# Designing a minibinder against a clam MAM domain protein

The target is MAM domain-containing glycosylphosphatidylinositol anchor protein 2-like, from Mercenaria mercenaria.

Target sequence: MYIYIESSSPRKLGEHASLLSPVLPANRTMCFEFWYYMFGDGSGRLFVFLQNTCTKMETQVFKEAGDKGAQWNKASVTIARDSVPNDYRIVLMADVGATYHGNTAVDDLIIHDGPCQGSHGAPIVG

Starting binder: EYRIRVVAVIARPEGGMSDEEIERRDREILARRRPGERVELVGTFREPLPDGRTLVINIFERR

Here is the predicted structure of the unmutated complex.
């Protein structure tokens, strides 16, 4: 699994940095999980897109913006098989806010088969 | 299942901070997530901003 750093030119305002996954197969449900840290007044935005490898069209599946306190937060994004009819890449993008006073960090990026675990399967009693 | 071993830390644009100060802060942020784990700086990307400041992006790898 490889991550690439890309300085994208499509968004000239609020410069940004992107990490791209390897090509992932169409029509398979997968889970993308990561931890993120967004602290400071005027923190930018953090996005996850799914990029169609043929058309380069991107679909947003996660967004956070602004100060989240000096703490790490976990994101879990289920990529449903029906939402990816073509081979694709996961794009994790951070941009800067207008004030440039915050810090954004990501860590522990994991891609695995199947949906994200939203809750343990509690037994139904009664 | 794929586990990514490369940690990307996206440093904010900083007026007045040195590269060393930015790296130290980035390391402190990462240590808060996983205390005691060693990280190695494996890349730095810099992007000039319209206001004359520089966005600094440090990439670390856990050892």
């Amino acid at each position: 699994m490889y991550i690439y750093i890309e300085s994208s030119s499509p968004r000239k305002l609020g410069e940004h940095a992107s990490l791209l996954s390897p090509v992932l197969p169409a029509n398979r449900t997968m889970c993308f999980e990561f931890w993120y840290y967004m602290f400071g007044d005027g923190s930018g935005r953090l996005f996850v897109f799914l990029q169609n490898t043929c058309t380069k069209m991107e679909t947003q599946v996660f967004k956070e913006a602004g100060d989240k306190g000096a703490q790490w937060n976990k994101a879990s994004v289920t990529i449903a098989r029906d939402s990816v009819p073509n081979d694709y890449r996961i794009v994790l993008m951070a941009d800067v806010g207008a004030t440039y006073h915050g810090n954004t960090a990501v860590d522990d990026l994991i891609i695995h088969d199947g949906p994200c675990q939203g809750s343990h399967g509690a037994p139904i009693v009664g | 299942e794929y586990r990514i071993r490369v940690v990307a830390v996206i440093a904010r644009p900083e007026g007045g901070m040195s590269d060393e100060e930015i790296e130290r802060r980035d390391r402190e942020i990462l240590a808060r997530r996983r205390p005691g784990e060693r990280v190695e700086l494996v890349g730095t990307f810099r992007e000039p901003l319209p206001d004359g400041r520089t966005l600094v992006i440090n990439i670390f790898e856990r050892r």

All structures and binding outcomes here are computational predictions, and none has been measured.

## Round 1: E1Q/E14L

Problem: In the starting binder, our baseline, loop residue E1 rests against target H112, while E14 has no steady contact. How is E1Q/E14L predicted to fare against this baseline?

Solution: About equally, so the baseline stays. Q1 still meets H112, suggesting that this contact needs no negative charge. L14 reaches target H101 and binder R12 reaches target Y100, without evident benefit.

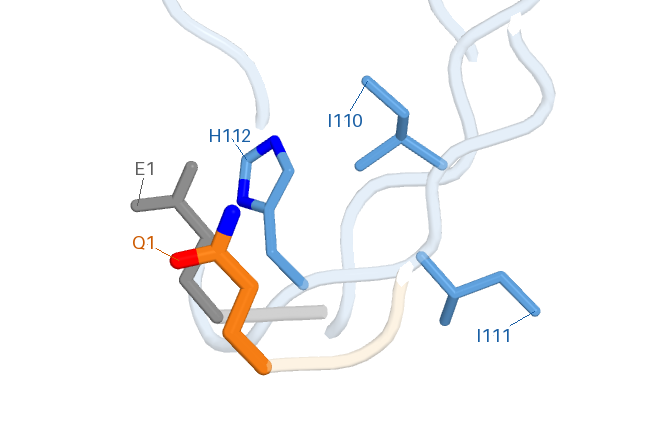
E1Q near target I110, I111 and H112, with the old side chain gray, the new one orange and target residues blue. Each close-up shows one of several predicted models, with close polar atoms joined by dashes; only those that persist from model to model count as bonds in the text.

## Round 2: E14P/L49F

Problem: Binder E14 makes no lasting contact, and L49, in strand 3, lies against target E15. Should E14P/L49F be considered a predicted downgrade?

Solution: No, it is essentially a lateral move and is not adopted. P14 stays clear of the target. The larger F49 keeps E15 and adds target V96, but the extra nonpolar contact seems to buy little.

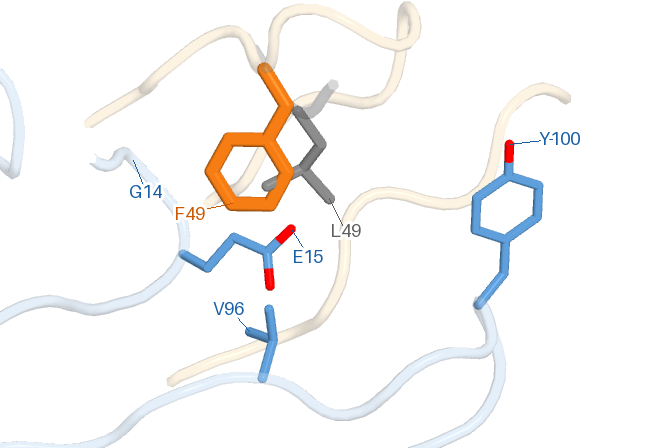
L49F beside target G14, E15, V96 and Y100.

## Round 3: I4F/R25L

Problem: Binder I4, in strand 1, touches target M1, I3 and L109 and hydrogen-bonds to L109, backbone to backbone. Helix residue R25 grazes target N103. Would I4F/R25L be worth keeping?

Solution: Not especially; predicted binding barely changes, and the baseline stands. F4 retains those contacts and extends to target P22 and I111, while L25 loses touch. The ring appears to fit this hydrophobic patch, though the pair gains nothing.

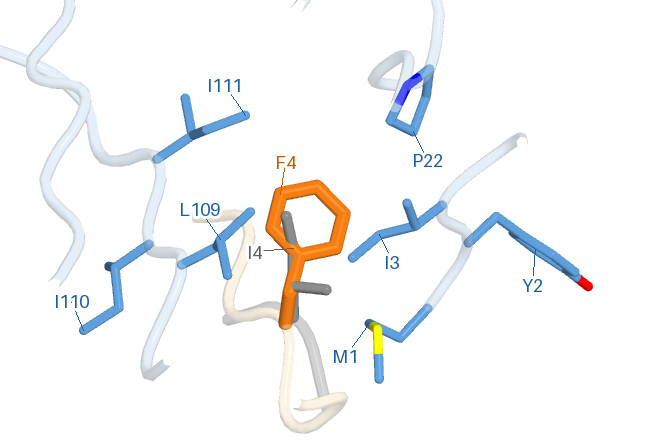
I4F among target M1, I3, P22, L109 and I111.

## Round 4: R33V/R34K

Problem: Binder R33, in the helix, lies against target W35, W72 and D107. Both it and loop residue R34 form salt bridges with target D108. Does R33V/R34K enhance predicted binding?

Solution: No, it diminishes it, and the variant is dropped. No reliable pose emerges, so new contacts are unknown. Arginine suits a site with tryptophan rings beside acidic groups. Lysine keeps a positive charge, but valine has neither charge nor reach, making R33V the likelier cause.

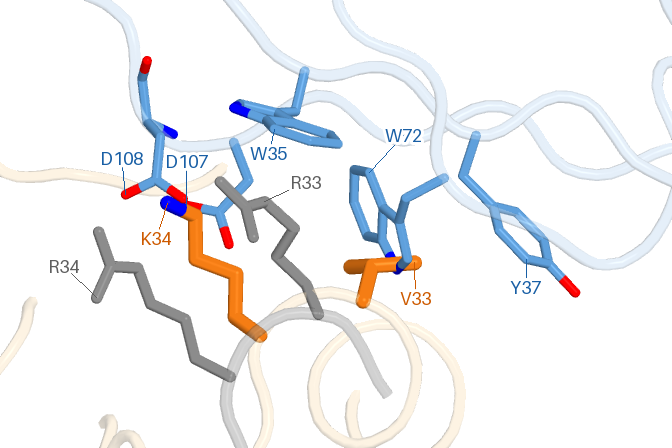
R33V/R34K laid onto the earlier design's pose, near target W35, W72, D107 and D108.

## Round 5: R33P/R62I

Problem: Binder R33 spans target W35, W72, D107 and D108, while R62, in strand 4, forms a salt bridge with D107. What is R33P/R62I expected to do to affinity?

Solution: Predicted affinity falls sharply, and the baseline stays. Again the complex cannot be modelled with confidence. Both mutations remove a positive charge facing the acidic pair, and proline may also distort the helix. Their shares of the loss cannot be separated.

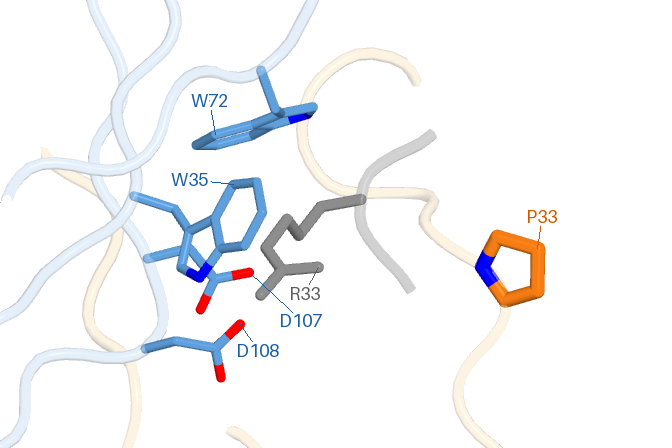
R33P laid onto the earlier design's pose, near target W35, W72, D107 and D108.

## Round 6: E1K/P48S

Problem: Binder E1 touches target H112, whereas P48, in strand 3, has no steady partner. Does E1K/P48S compromise predicted binding?

Solution: No, it matches the baseline, which is retained. Neither new residue holds a contact, and binder R32 loses its hydrogen bond to the backbone of target A70. That bond and the H112 contact both seem dispensable.

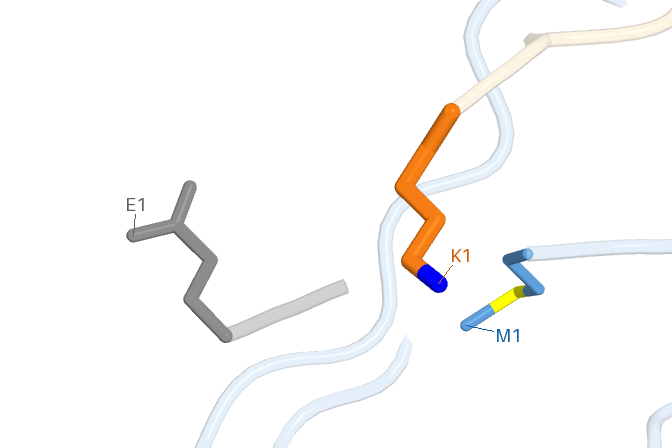
E1K near target M1, with the old binder laid onto the new pose.

## Round 7: Y2F/L55F

Problem: Binder Y2, in strand 1, leans on target M1 and pairs its backbone with target I111. L55, in strand 4, brushes target V96. How does Y2F/L55F fare in the prediction?

Solution: About equally, so it is set aside. F2 only skims M1 and I111, and binder I4 loses its packing against target L109. F55 settles against target H16 and V96, so gains and losses may cancel.

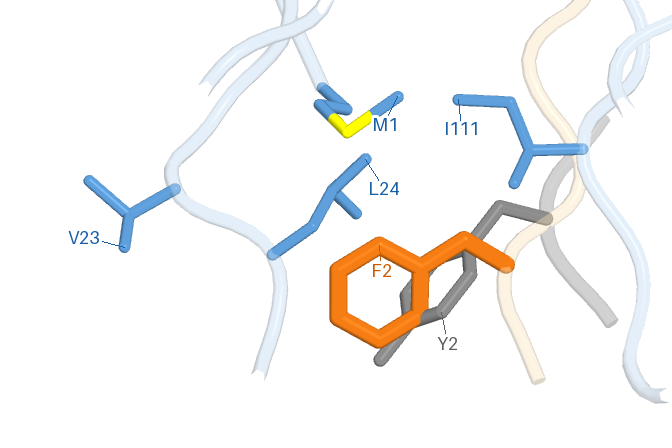
Y2F beside target M1, V23, L24 and I111.

## Round 8: I10L/R53Q

Problem: Binder I10, in strand 2, touches target A94 and shares a backbone hydrogen bond with target T104. R53, in strand 4, meets target Y100 and hydrogen-bonds to the backbone of T99. Is I10L/R53Q a predicted downgrade?

Solution: No, it is a sideways step, and the baseline holds. L10 only grazes target N103 and T104, while binder Y2 picks up target L24. Q53 keeps Y100 but loses the T99 bond, which apparently is not essential.

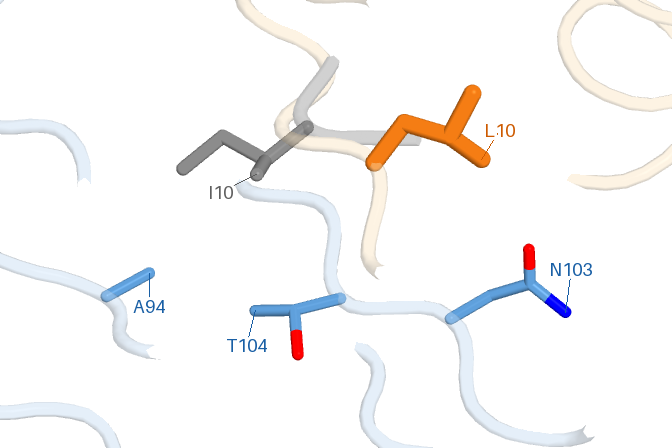
I10L near target A94, N103 and T104.

## Round 9: V7A/R53F

Problem: Binder V7, in strand 2, sits against target D107, and R53 engages target T99 and Y100. Would V7A/R53F be worth adopting?

Solution: Yes, predicted binding improves, and this becomes the baseline. A7 still touches D107, F53 has no steady contact, and binder R12 now hydrogen-bonds to the T99 backbone. Alanine may leave D107 more room, or removing R53 may make way for R12; neither mutation is tested alone.

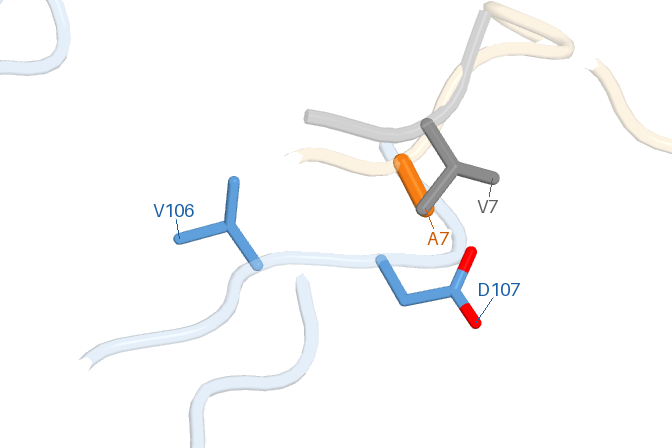
V7A beside target V106 and D107.

## Round 10: E14P/L49F

Problem: In the new baseline, binder E14 touches target Y100 and hydrogen-bonds to H101, while L49 still meets target E15. Does E14P/L49F enhance predicted binding here?

Solution: No, it is essentially unaltered, and the pair is left out. P14 loses those contacts, F49 keeps E15, and binder F45 gains target S7. Hydrogen bonds from binder R12 to target T99 and binder R25 to target N103 also disappear, so the R12 bond alone may not explain round 9.

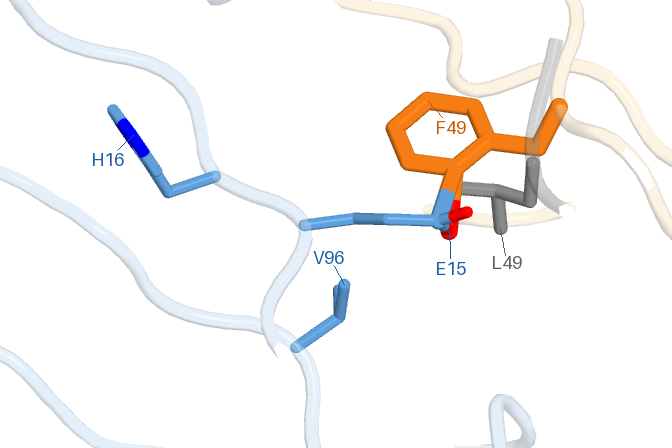
L49F beside target E15, H16 and V96.

## Round 11: Y2T/A11S

Problem: Binder Y2 contacts target M1 and I111 and pairs with the I111 backbone. A11, in strand 2, lightly touches target G102 and N103. What does Y2T/A11S do to predicted affinity?

Solution: It raises it, and both mutations enter the baseline. T2 keeps only the backbone bond, and S11 adds a faint contact with target V96. Threonine favors strands and might steady the pairing, but the contacts do not explain the gain.

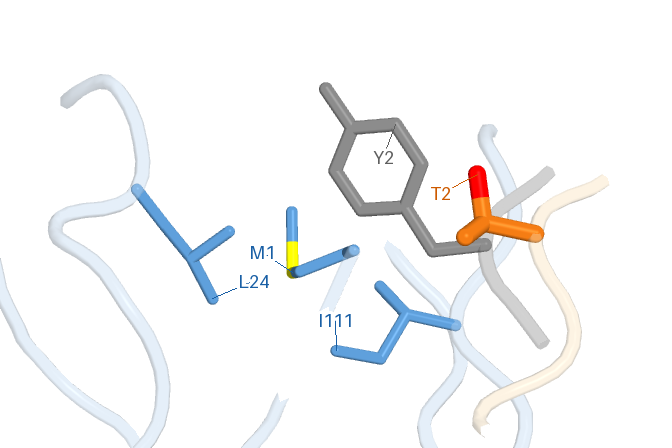
Y2T near target M1, L24 and I111.

## Round 12: A7N/R12Q

Problem: Binder A7 adjoins target D107. Loop residue R12 now hydrogen-bonds to the backbone of target G97, A98 and T99 and rests on T99 and Y100. Does A7N/R12Q compromise predicted binding?

Solution: Yes, severely, and it is discarded. N7 still meets D107, while Q12 touches target V96 and Y100 without those bonds. Binder V6 gains target I3, R33 gains a salt bridge to D107, and R34 loses its packing against target D108. Glutamine probably cannot match arginine's reach to backbone carbonyls, though N7 may also crowd D107.

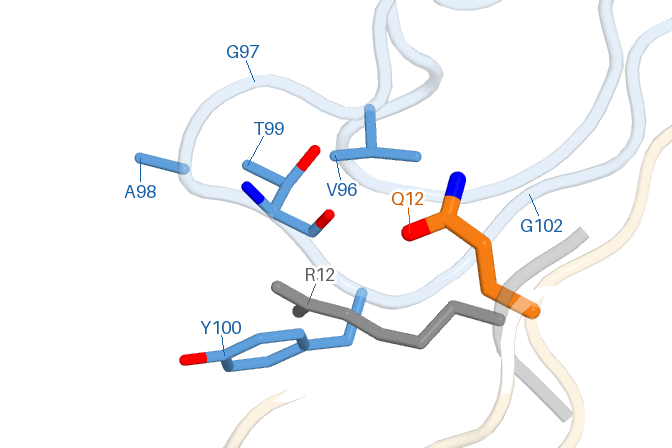
R12Q beside target V96, G97, A98, T99 and Y100.

## Round 13: R34A/F45Y

Problem: Binder R34 forms a salt bridge with target D108, and F45, in strand 3, covers target I5. How is R34A/F45Y expected to fare?

Solution: About equally in the prediction, leaving the baseline in place. Both positions lose contact, but binder R3 now bridges to D108 and R33 to target D107. Nearby arginines seem able to cover for R34, which further implicates R33V in round 4.

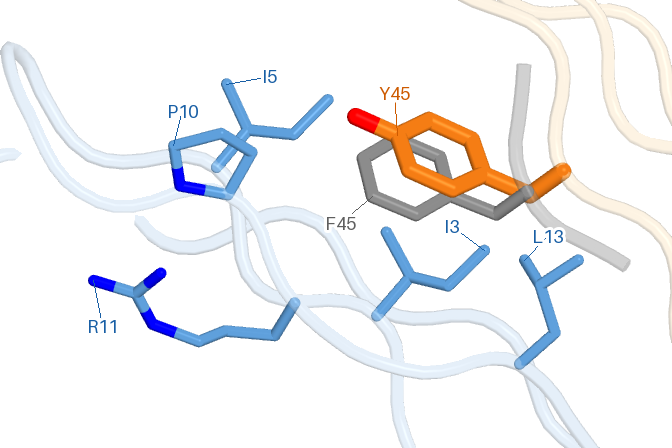
F45Y near target I3, I5, P10, R11 and L13.

## Round 14: R12I/R34T

Problem: Binder R12 hydrogen-bonds along target G97 to T99, and R34 pairs with target D108. Should R12I/R34T count as a predicted downgrade?

Solution: Yes, and it is not kept. I12 touches target V96 and Y100, but its side chain cannot hydrogen-bond, and T34 loses contact. Binder R33 trades packing against target D107 for a salt bridge, and E47 bonds to target S7. Since round 13 tolerates losing R34, losing R12 is the likelier cause.

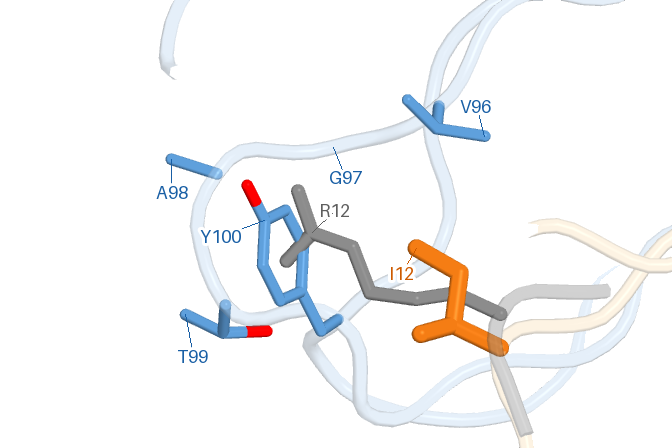
R12I beside target V96, G97, A98, T99 and Y100.

## Round 15: F45A/F53N

Problem: Binder F45 lies on target I5, and F53 now lies on target Y100. Would F45A/F53N be worth keeping?

Solution: Not especially; predicted binding hardly moves, so the baseline remains. Both smaller residues lose their contacts. Binder R12 adds packing with target A98, while R33 loses packing with target D108. Neither aromatic ring appears necessary.

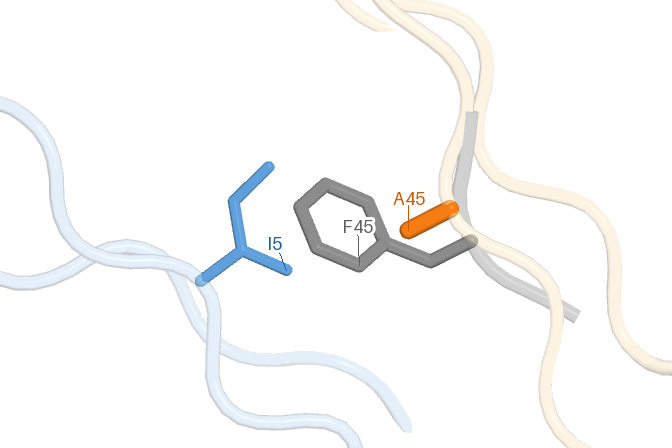
F45A near target I5.

## Round 16: I4F/I10L

Problem: Binder I4 touches target M1, L109 and I111, and its backbone bonds to L109. I10 has only its backbone bond to target T104. Does I4F/I10L enhance predicted binding?

Solution: Yes, and the variant becomes the baseline. Both backbone bonds persist, F4 adds target P22, and L10 reaches target A94. Fuller hydrophobic packing is a plausible reason. Each mutation appears earlier in a neutral pair, so the benefit may depend on context.

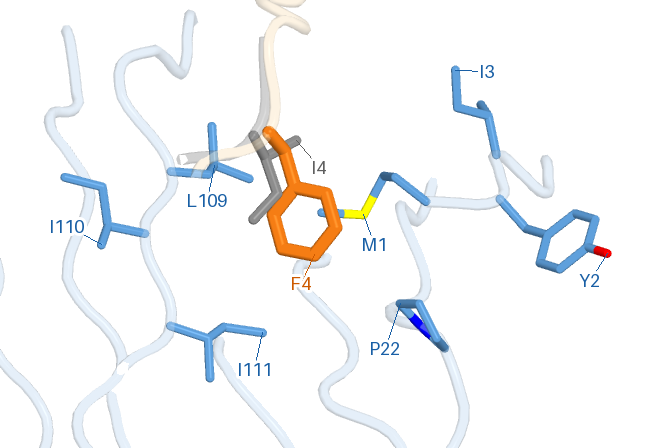
I4F among target M1, P22, L109 and I111.

## Round 17: E1S/R25E

Problem: Binder E1 rests against target I110 and H112, and R25 against target N103. What does E1S/R25E do to predicted affinity?

Solution: It leaves it about the same, and the baseline stays. S1 keeps only H112, and E25 loses contact. Tolerance of a charge reversal suggests that position 25 contributes little.

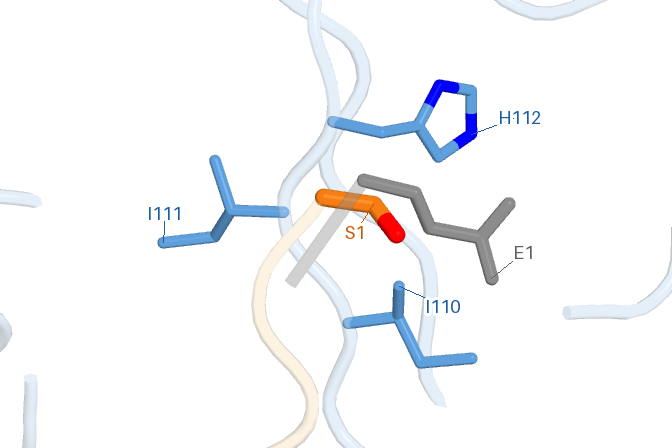
E1S near target I110, I111 and H112.

## What this target wants from a binder

The best design comes from round 16, carries Y2T/I4F/V7A/I10L/A11S/R53F, and is predicted to bind far better than the start.

Final binder: ETRFRVAAVLSRPEGGMSDEEIERRDREILARRRPGERVELVGTFREPLPDGFTLVINIFERR

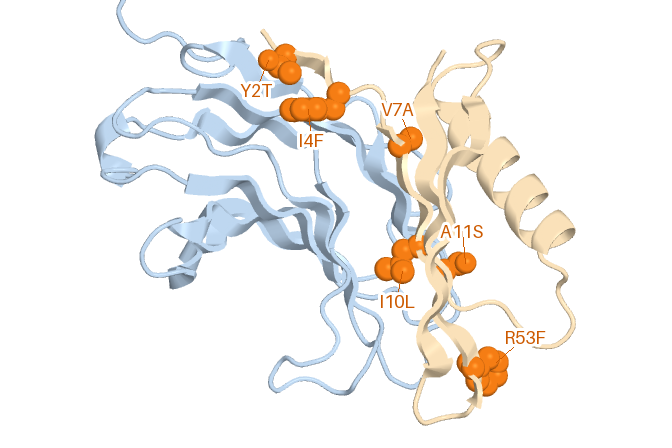
The final complex, with the target pale blue, the binder pale orange and side chains that differ from the start as orange spheres.

The predictions favor backbone pairing of binder positions 2, 4, 8 and 10 with target I111, L109, V106 and T104. Along these strands they favor threonine at 2, phenylalanine at 4 against the hydrophobic patch, alanine at 7, leucine at 10 and serine at 11, although every gain comes from a pair of mutations.

They also favor arginine at binder 12, for the backbone of the target loop around A98, and at 33, for target W35, W72 and D108. Binder I29 and L30 against target W72 go untested, and R62 opposite target D107 changes only alongside R33, so keeping them is prudent.

Binder positions 1, 14, 25, 45, 49 and 53 look tolerant, as does 34 when other arginines can cover for it. The predictions argue against uncharged replacements at 12 or 33, proline in the helix, and possibly asparagine at 7.